An exposed β-strand poses a particular chemical problem for a binder: its backbone offers hydrogen bonds to almost any extended chain, while the surrounding mixture of charged and nonpolar side chains needs more specific partners. Such a strand, with a neighbouring helix and loops, formed the site studied here on 7,8-dihydroneopterin aldolase from an unclassified Candidatus Omnitrophota bacterium.

Target sequence: MSDKLIITGLAVPCRIGVTEAEREKPQTVWIDLELAIDAEQAATHDDVRQAVDYSAVVETVSRYATARPFNLLETLAEDIASGVLALSSTTHLVLRVTKRALPSIDSASVEIARSREASG

Starting minibinder of 65 residues: DPNETQLWKMYIIEMAGERREYAIYRRVDPETGEKTWYFEVDGKRYLISEETKDEIIAALSAIVN

Structure prediction before any mutation:
Amino acid sequence: MSDKLIITGLAVPCRIGVTEAEREKPQTVWIDLELAIDAEQAATHDDVRQAVDYSAVVETVSRYATARPFNLLETLAEDIASGVLALSSTTHLVLRVTKRALPSIDSASVEIARSREASG
Amino acid sequence: DPNETQLWKMYIIEMAGERREYAIYRRVDPETGEKTWYFEVDGKRYLISEETKDEIIAALSAIVN
């Protein structure tokens, strides 16, 4: 059985866009993520030290998303994924970043799946 | 498949509510290290060259960026 930590609809202000004008003011980007976790050990012993720290993951996502301006959603996604994988003991994550209110569409999302080295 | 990675996937929700998905997968041959790329749309996969992969990503990236 594989367990997951799922965070959906995390709204972050991002300076993002391919033009300088777009990057001058933050726009909202929504973050969804799934982390592979081993919840069995923590749940079996009711031990918070063994649980994945949801708050630390949220803080890390927000910190990486607001740390600098980005040109591309893909780059934002890669940075967040790297930061979250470095934070937790998980080896695999699925991350989706979404922009809304684009000129001809309701929303567009970029989703990536990334893994840490098997030894790590 | 442990040798395959979802390199990049895009979801678009159009004004009328229609959902479209585009995905790029990379497979690495475990014996040779050879990379192959697949483009998936409308439930079908197409074997593509590395050049075509870059062109598709650039075109789709322009939609979201």

All structures and effects described here came from calculation, and none was measured in the laboratory. Initially, the binder's first strand paired with the target between Asp106 and Arg114, while its helix lay near the target's Leu73 and Glu74. Each trial mutated the parent, the best design up to that point.

## Trial 1: M15D

Met15, at the end of the binder's first strand, rested against the target's Ser104, Ile105 and Asp106. With M15D, predicted binding was essentially unchanged. Aspartate kept the Ser104 and Ile105 contacts and hydrogen-bonded to the Asp106 backbone, perhaps offsetting the loss of hydrogen bonds from the binder's Asn65.

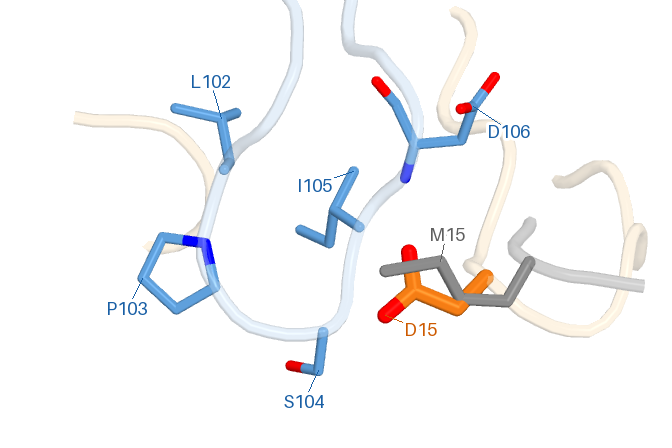
M15D beside target Ser104, Ile105 and Asp106, with the old side chain gray, the new one orange and target residues blue. Here and below, any dashes link polar atoms that lie close in one sampled model; a bond that most other predictions lack is treated as absent in the text.

## Trial 2: Q6K

Q6K replaced a strand glutamine that hydrogen-bonded to the target's Glu111 and, through its backbone, to Arg114. Predicted binding was weaker, and the variant could not be placed reliably. Lysine might seem suited to a nearby glutamate, but it probably could not replace an amide that both donates and accepts hydrogen bonds.

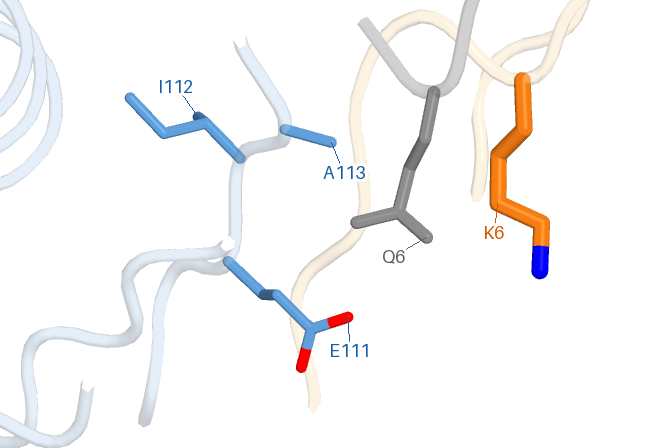
Q6K near target Glu111, Ile112 and Ala113.

## Trial 3: Y11P

The binder's Tyr11 paired its backbone with the target's Ser109, lay against Ser109 and Glu111, and hydrogen-bonded to the latter. Y11P was predicted to be damaging. No dependable pose emerged, plausibly because proline lacks the backbone NH used in strand pairing and also removes the phenolic side chain.

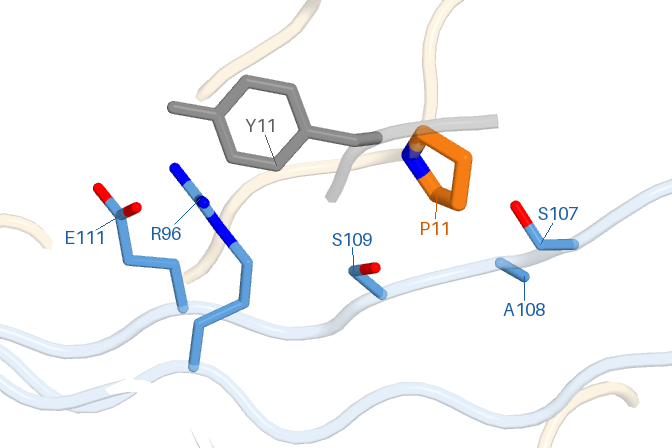
Y11P laid onto the parent's pose, near target Arg96, Ser109 and Glu111.

## Trial 4: I13L

I13L altered a strand residue that touched the target's Asp106 and shared backbone hydrogen bonds with Asp106 and Ser107. It was predicted to be tolerated. Leucine preserved these contacts, as is reasonable where the backbone does much of the work.

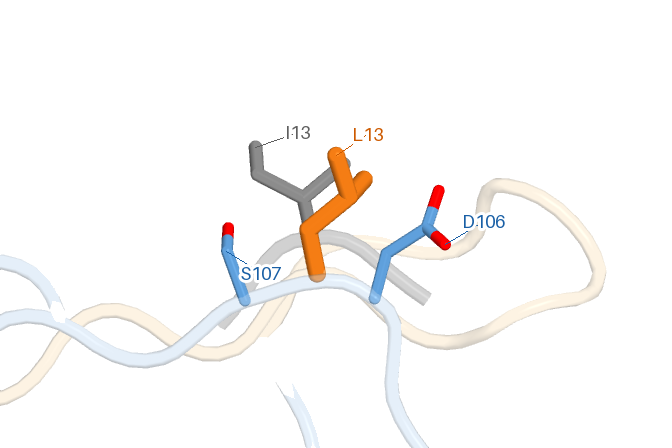
I13L beside target Asp106 and Ser107.

## Trial 5: V64A

In the binder's helix, Val64 nestled against the target's Leu73 and Ala108, and its backbone hydrogen-bonded to Lys99. V64A was expected to reduce affinity. The resulting pose was uncertain, but a lone methyl group probably left this hydrophobic patch underfilled.

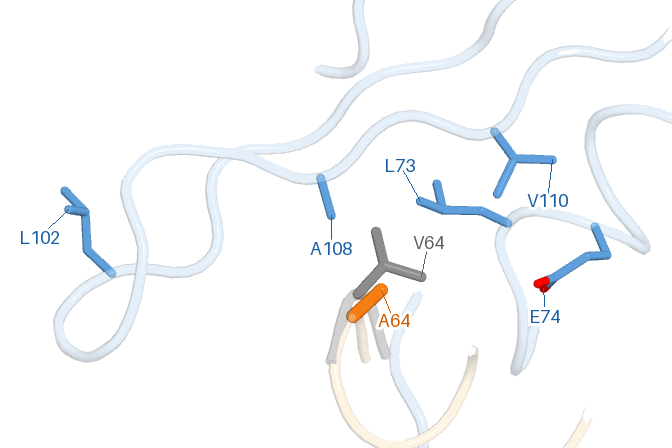
V64A among target Leu73, Ala108 and Val110.

## Trial 6: L7Q

The binder's Leu7 met the target only through a backbone hydrogen bond to Arg114. The mutation L7Q was predicted to be harmless. Glutamine retained that bond, suggesting that the leucine side chain had contributed little.

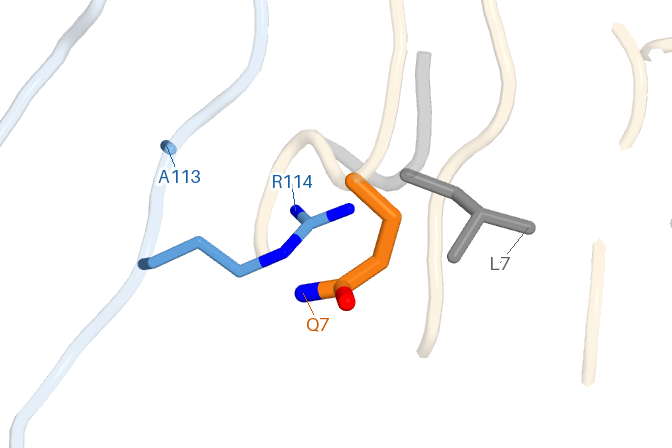
L7Q near target Ala113 and Arg114.

## Trial 7: E14I

E14I removed a negative charge from the binder's strand, where Glu14 only grazed the target's Asp106. Predicted binding stayed about level. Isoleucine merely brushed Ser104, Ile105 and Asp106, apparently too loosely for its hydrophobicity to matter.

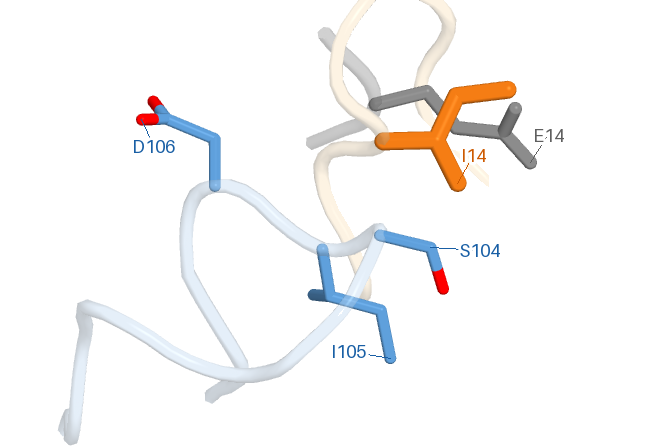
E14I near target Ser104, Ile105 and Asp106.

## Trial 8: I12L

Ile12 of the binder's strand leaned on the target's Ile105. I12L was expected to leave affinity much as it was. Leucine settled against the target's Ala108 instead, seemingly exchanging one nonpolar contact for a comparable one.

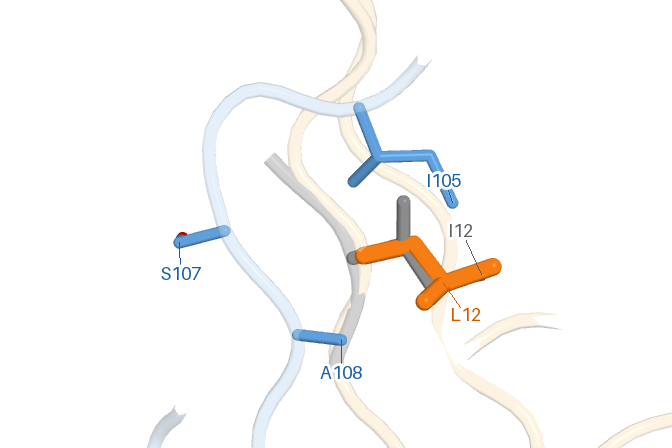
I12L near target Ile105, Ser107 and Ala108.

## Trial 9: I63T

I63T placed a smaller, polar residue in the binder's helix, where Ile63 had only skimmed the target's Leu102 and Ile105. The change was predicted to be tolerated. Threonine made no persistent contact, implying that this position was more peripheral than neighbouring Val64.

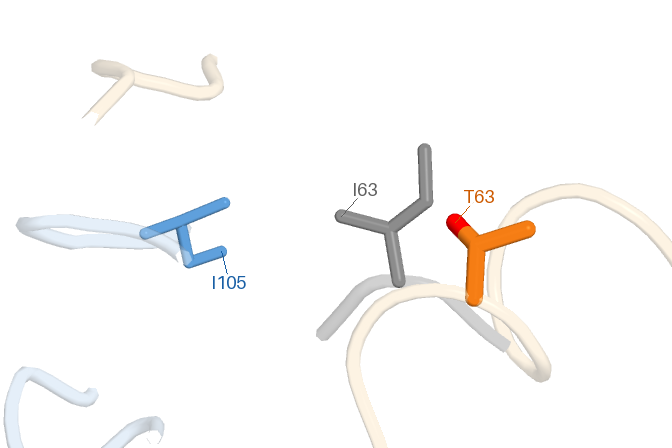
I63T near target Ile105.

## Trial 10: M15K

M15K introduced a positive charge where the binder's methionine lay along the target's Ser104, Ile105 and Asp106. Predicted binding was neither stronger nor weaker. Lysine scarcely reached Asp106, and no salt bridge appeared.

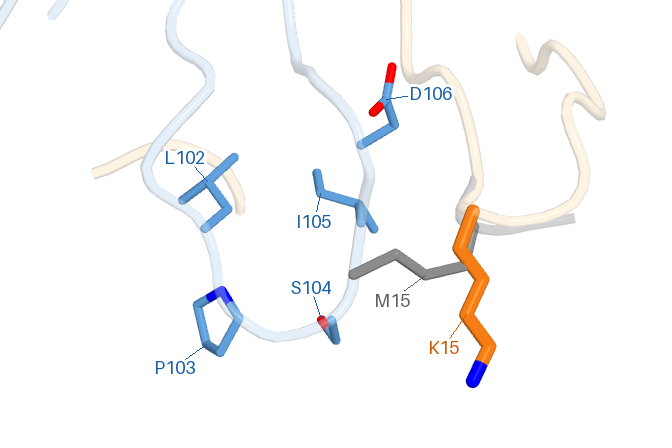
M15K beside the target segment from Leu102 to Asp106.

## Trial 11: M15A

M15A trimmed the same methionine, which touched target residues 104 to 106, to a methyl group. This was predicted to be harmless, although the variant's pose was unreliable. With aspartate, lysine and alanine all comparable to methionine, the side chain seemed to matter little in this arrangement.

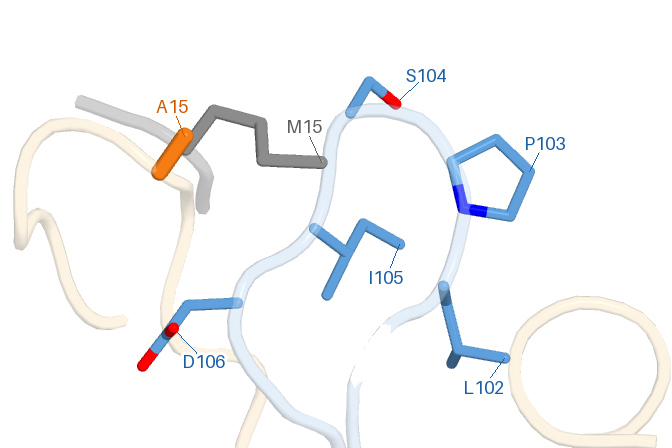
M15A near target Ser104, Ile105 and Asp106.

## Trial 12: L7M

L7M gave a flexible thioether side chain to the binder position whose backbone bonded to the target's Arg114. Predicted binding was stronger, and this variant became the parent. Methionine kept the hydrogen bond and also lay against Arg114, while the binder's Ile57 came to touch the target's Glu74. Methionine may have combined the reach and nonpolar character needed to cover arginine's aliphatic stem, which neither leucine nor glutamine had done.

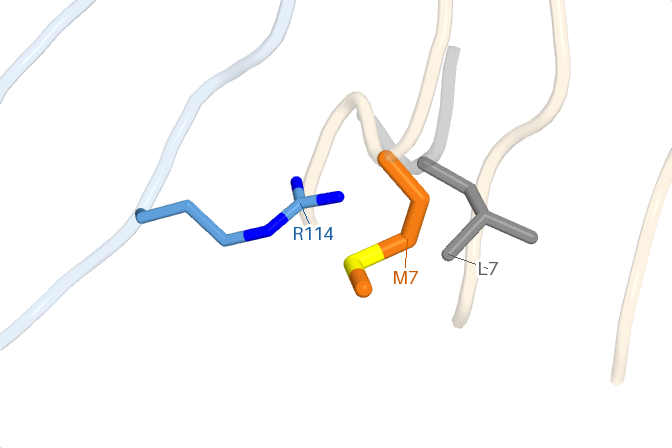
L7M beside target Arg114.

## Trial 13: A16G

Ala16, in the loop following the binder's first strand, had no lasting contact with the target. A16G had no appreciable effect on predicted binding. Glycine also stayed clear, and the adjacent Met15 lost its contact with the target's Asp106 at little apparent cost.

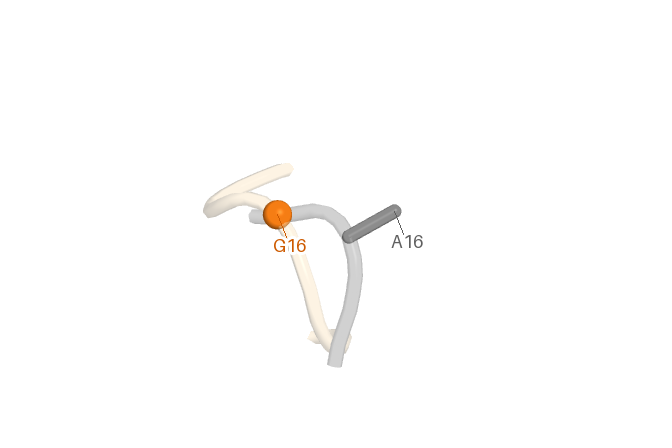
A16G, with no target residue close enough to be drawn.

## Trial 14: M7I

M7I replaced the parent's Met7, which lay against the target's Arg114 and bonded to it through the backbone. It was expected to reduce affinity sharply, and no trustworthy pose was obtained. Since leucine and glutamine had both been accommodated, isoleucine's branching next to the backbone was a likelier cause than the loss of methionine alone.

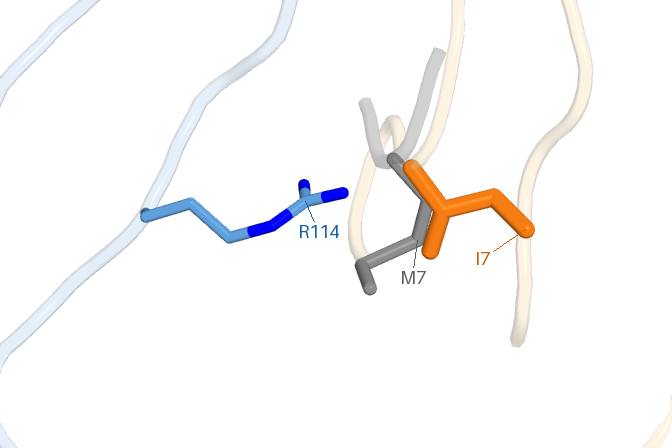
M7I near target Arg114.

## Trial 15: S61H

From the binder's helix, Ser61 hydrogen-bonded to the target's Glu74. S61H was predicted to be severely damaging. The complex could not be modelled with confidence, but the imidazole ring was probably too bulky for a space that suited a small hydroxyl.

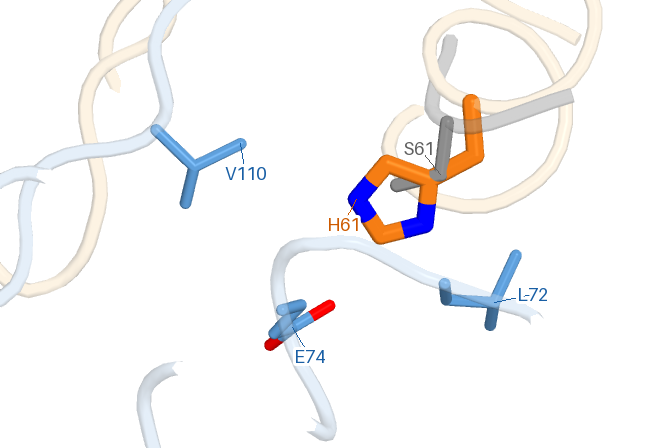
S61H among target Leu72, Glu74 and Val110.

## Trial 16: I57M

I57M changed a binder helix residue that touched the target's Glu74. The mutation was predicted to be tolerated. Methionine lost that contact, and Met7 slipped off the target's Arg114, but the binder's Trp8 and Tyr11 gained contacts with the target's strands that may have compensated.

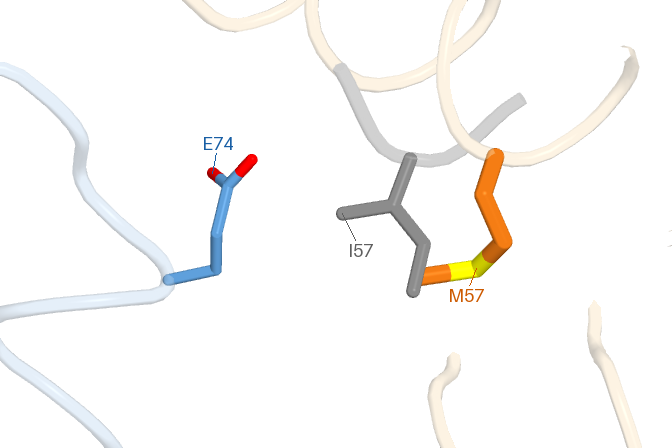
I57M near target Glu74.

## Trial 17: M10K

Met10, midway along the binder's first strand, made only glancing contact with the target's Ser109 and Val110. With M10K, predicted binding was much stronger, and the variant became the parent, retaining L7M.

The binder shifted its pose and paired in a new register. The backbone of Lys10 now bonded to the target's Glu111, originally the partner of the binder's Lys9. Trp8 replaced Gln6 in pairing with the target's Ala113, and Met7 moved onto the target's Glu111 and Ile112. Lysine may have favored this register by bringing positive charge near Glu111, but no salt bridge was evident, and the gain probably belonged to the rearranged interface as a whole.

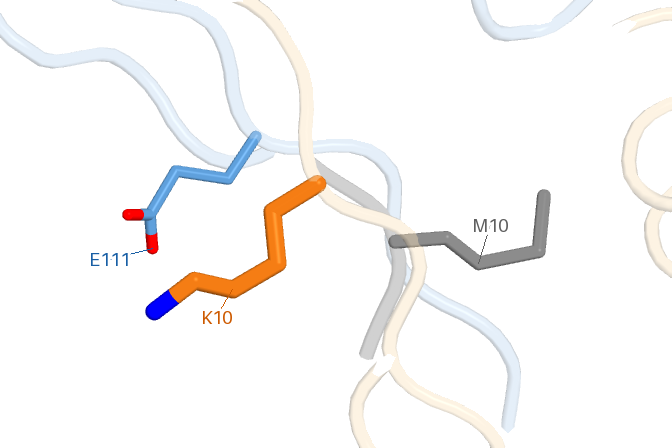
M10K near target Glu111, with the old binder laid onto the new pose.

## Trial 18: E14N

In the new register, the binder's Glu14 paired its backbone with the target's Asp106 and Ser107 and also hydrogen-bonded to Ser107 beyond that pairing. E14N left predicted binding about the same and was not retained. Asparagine reproduced these bonds, suggesting that the charge was dispensable.

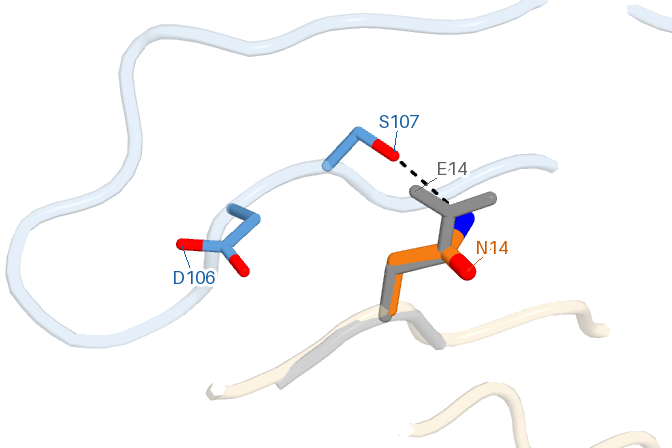
E14N beside target Asp106 and Ser107.

## What the predictions favor

The best design was L7M/M10K, which had a confidently modelled interface and much stronger predicted binding than the starting design.

Final sequence: DPNETQMWKKYIIEMAGERREYAIYRRVDPETGEKTWYFEVDGKRYLISEETKDEIIAALSAIVN

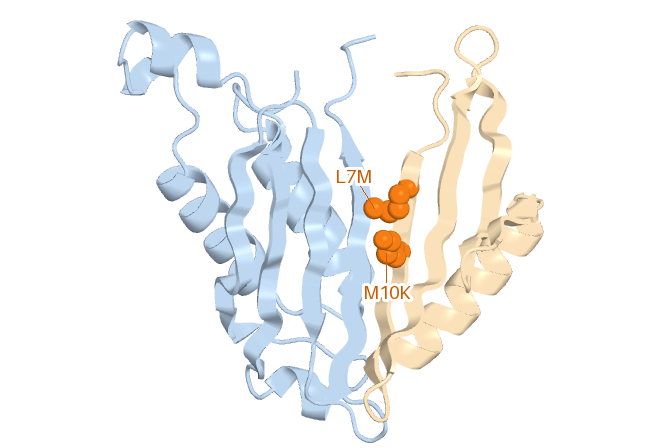
The whole final complex, with the target pale blue, the binder pale orange and the side chains at mutated positions 7 and 10 as orange spheres.

The predictions favored a binder strand with an unbroken run of backbone pairing: Trp8 with the target's Ala113, Lys10 with Glu111, Ile12 with Ser109, and Glu14 with Asp106 and Ser107. Lysine was preferred to methionine at position 10, while position 14 accepted either an acid or an amide. Nonpolar and aromatic side chains flanked this pairing, with Met7 on the target's Ile112, Tyr11 on Val110 and Glu74, and Ile13 and Met15 on Ile105. The binder's Lys9 and Arg19 remained near like charges on the target's Arg114 and Arg96, respectively, which were possible but untested liabilities.

On the helix, the predictions favored a small hydrogen-bonding residue at binder position 61 for the target's Glu74 and a hydrophobe larger than alanine at 64 for Leu73 and Ala108, with Asn65 adding hydrogen bonds just beyond. They disfavored proline within the pairing strand, lysine at 6, isoleucine at 7, histidine at 61 and alanine at 64, although all were tested before the register shifted.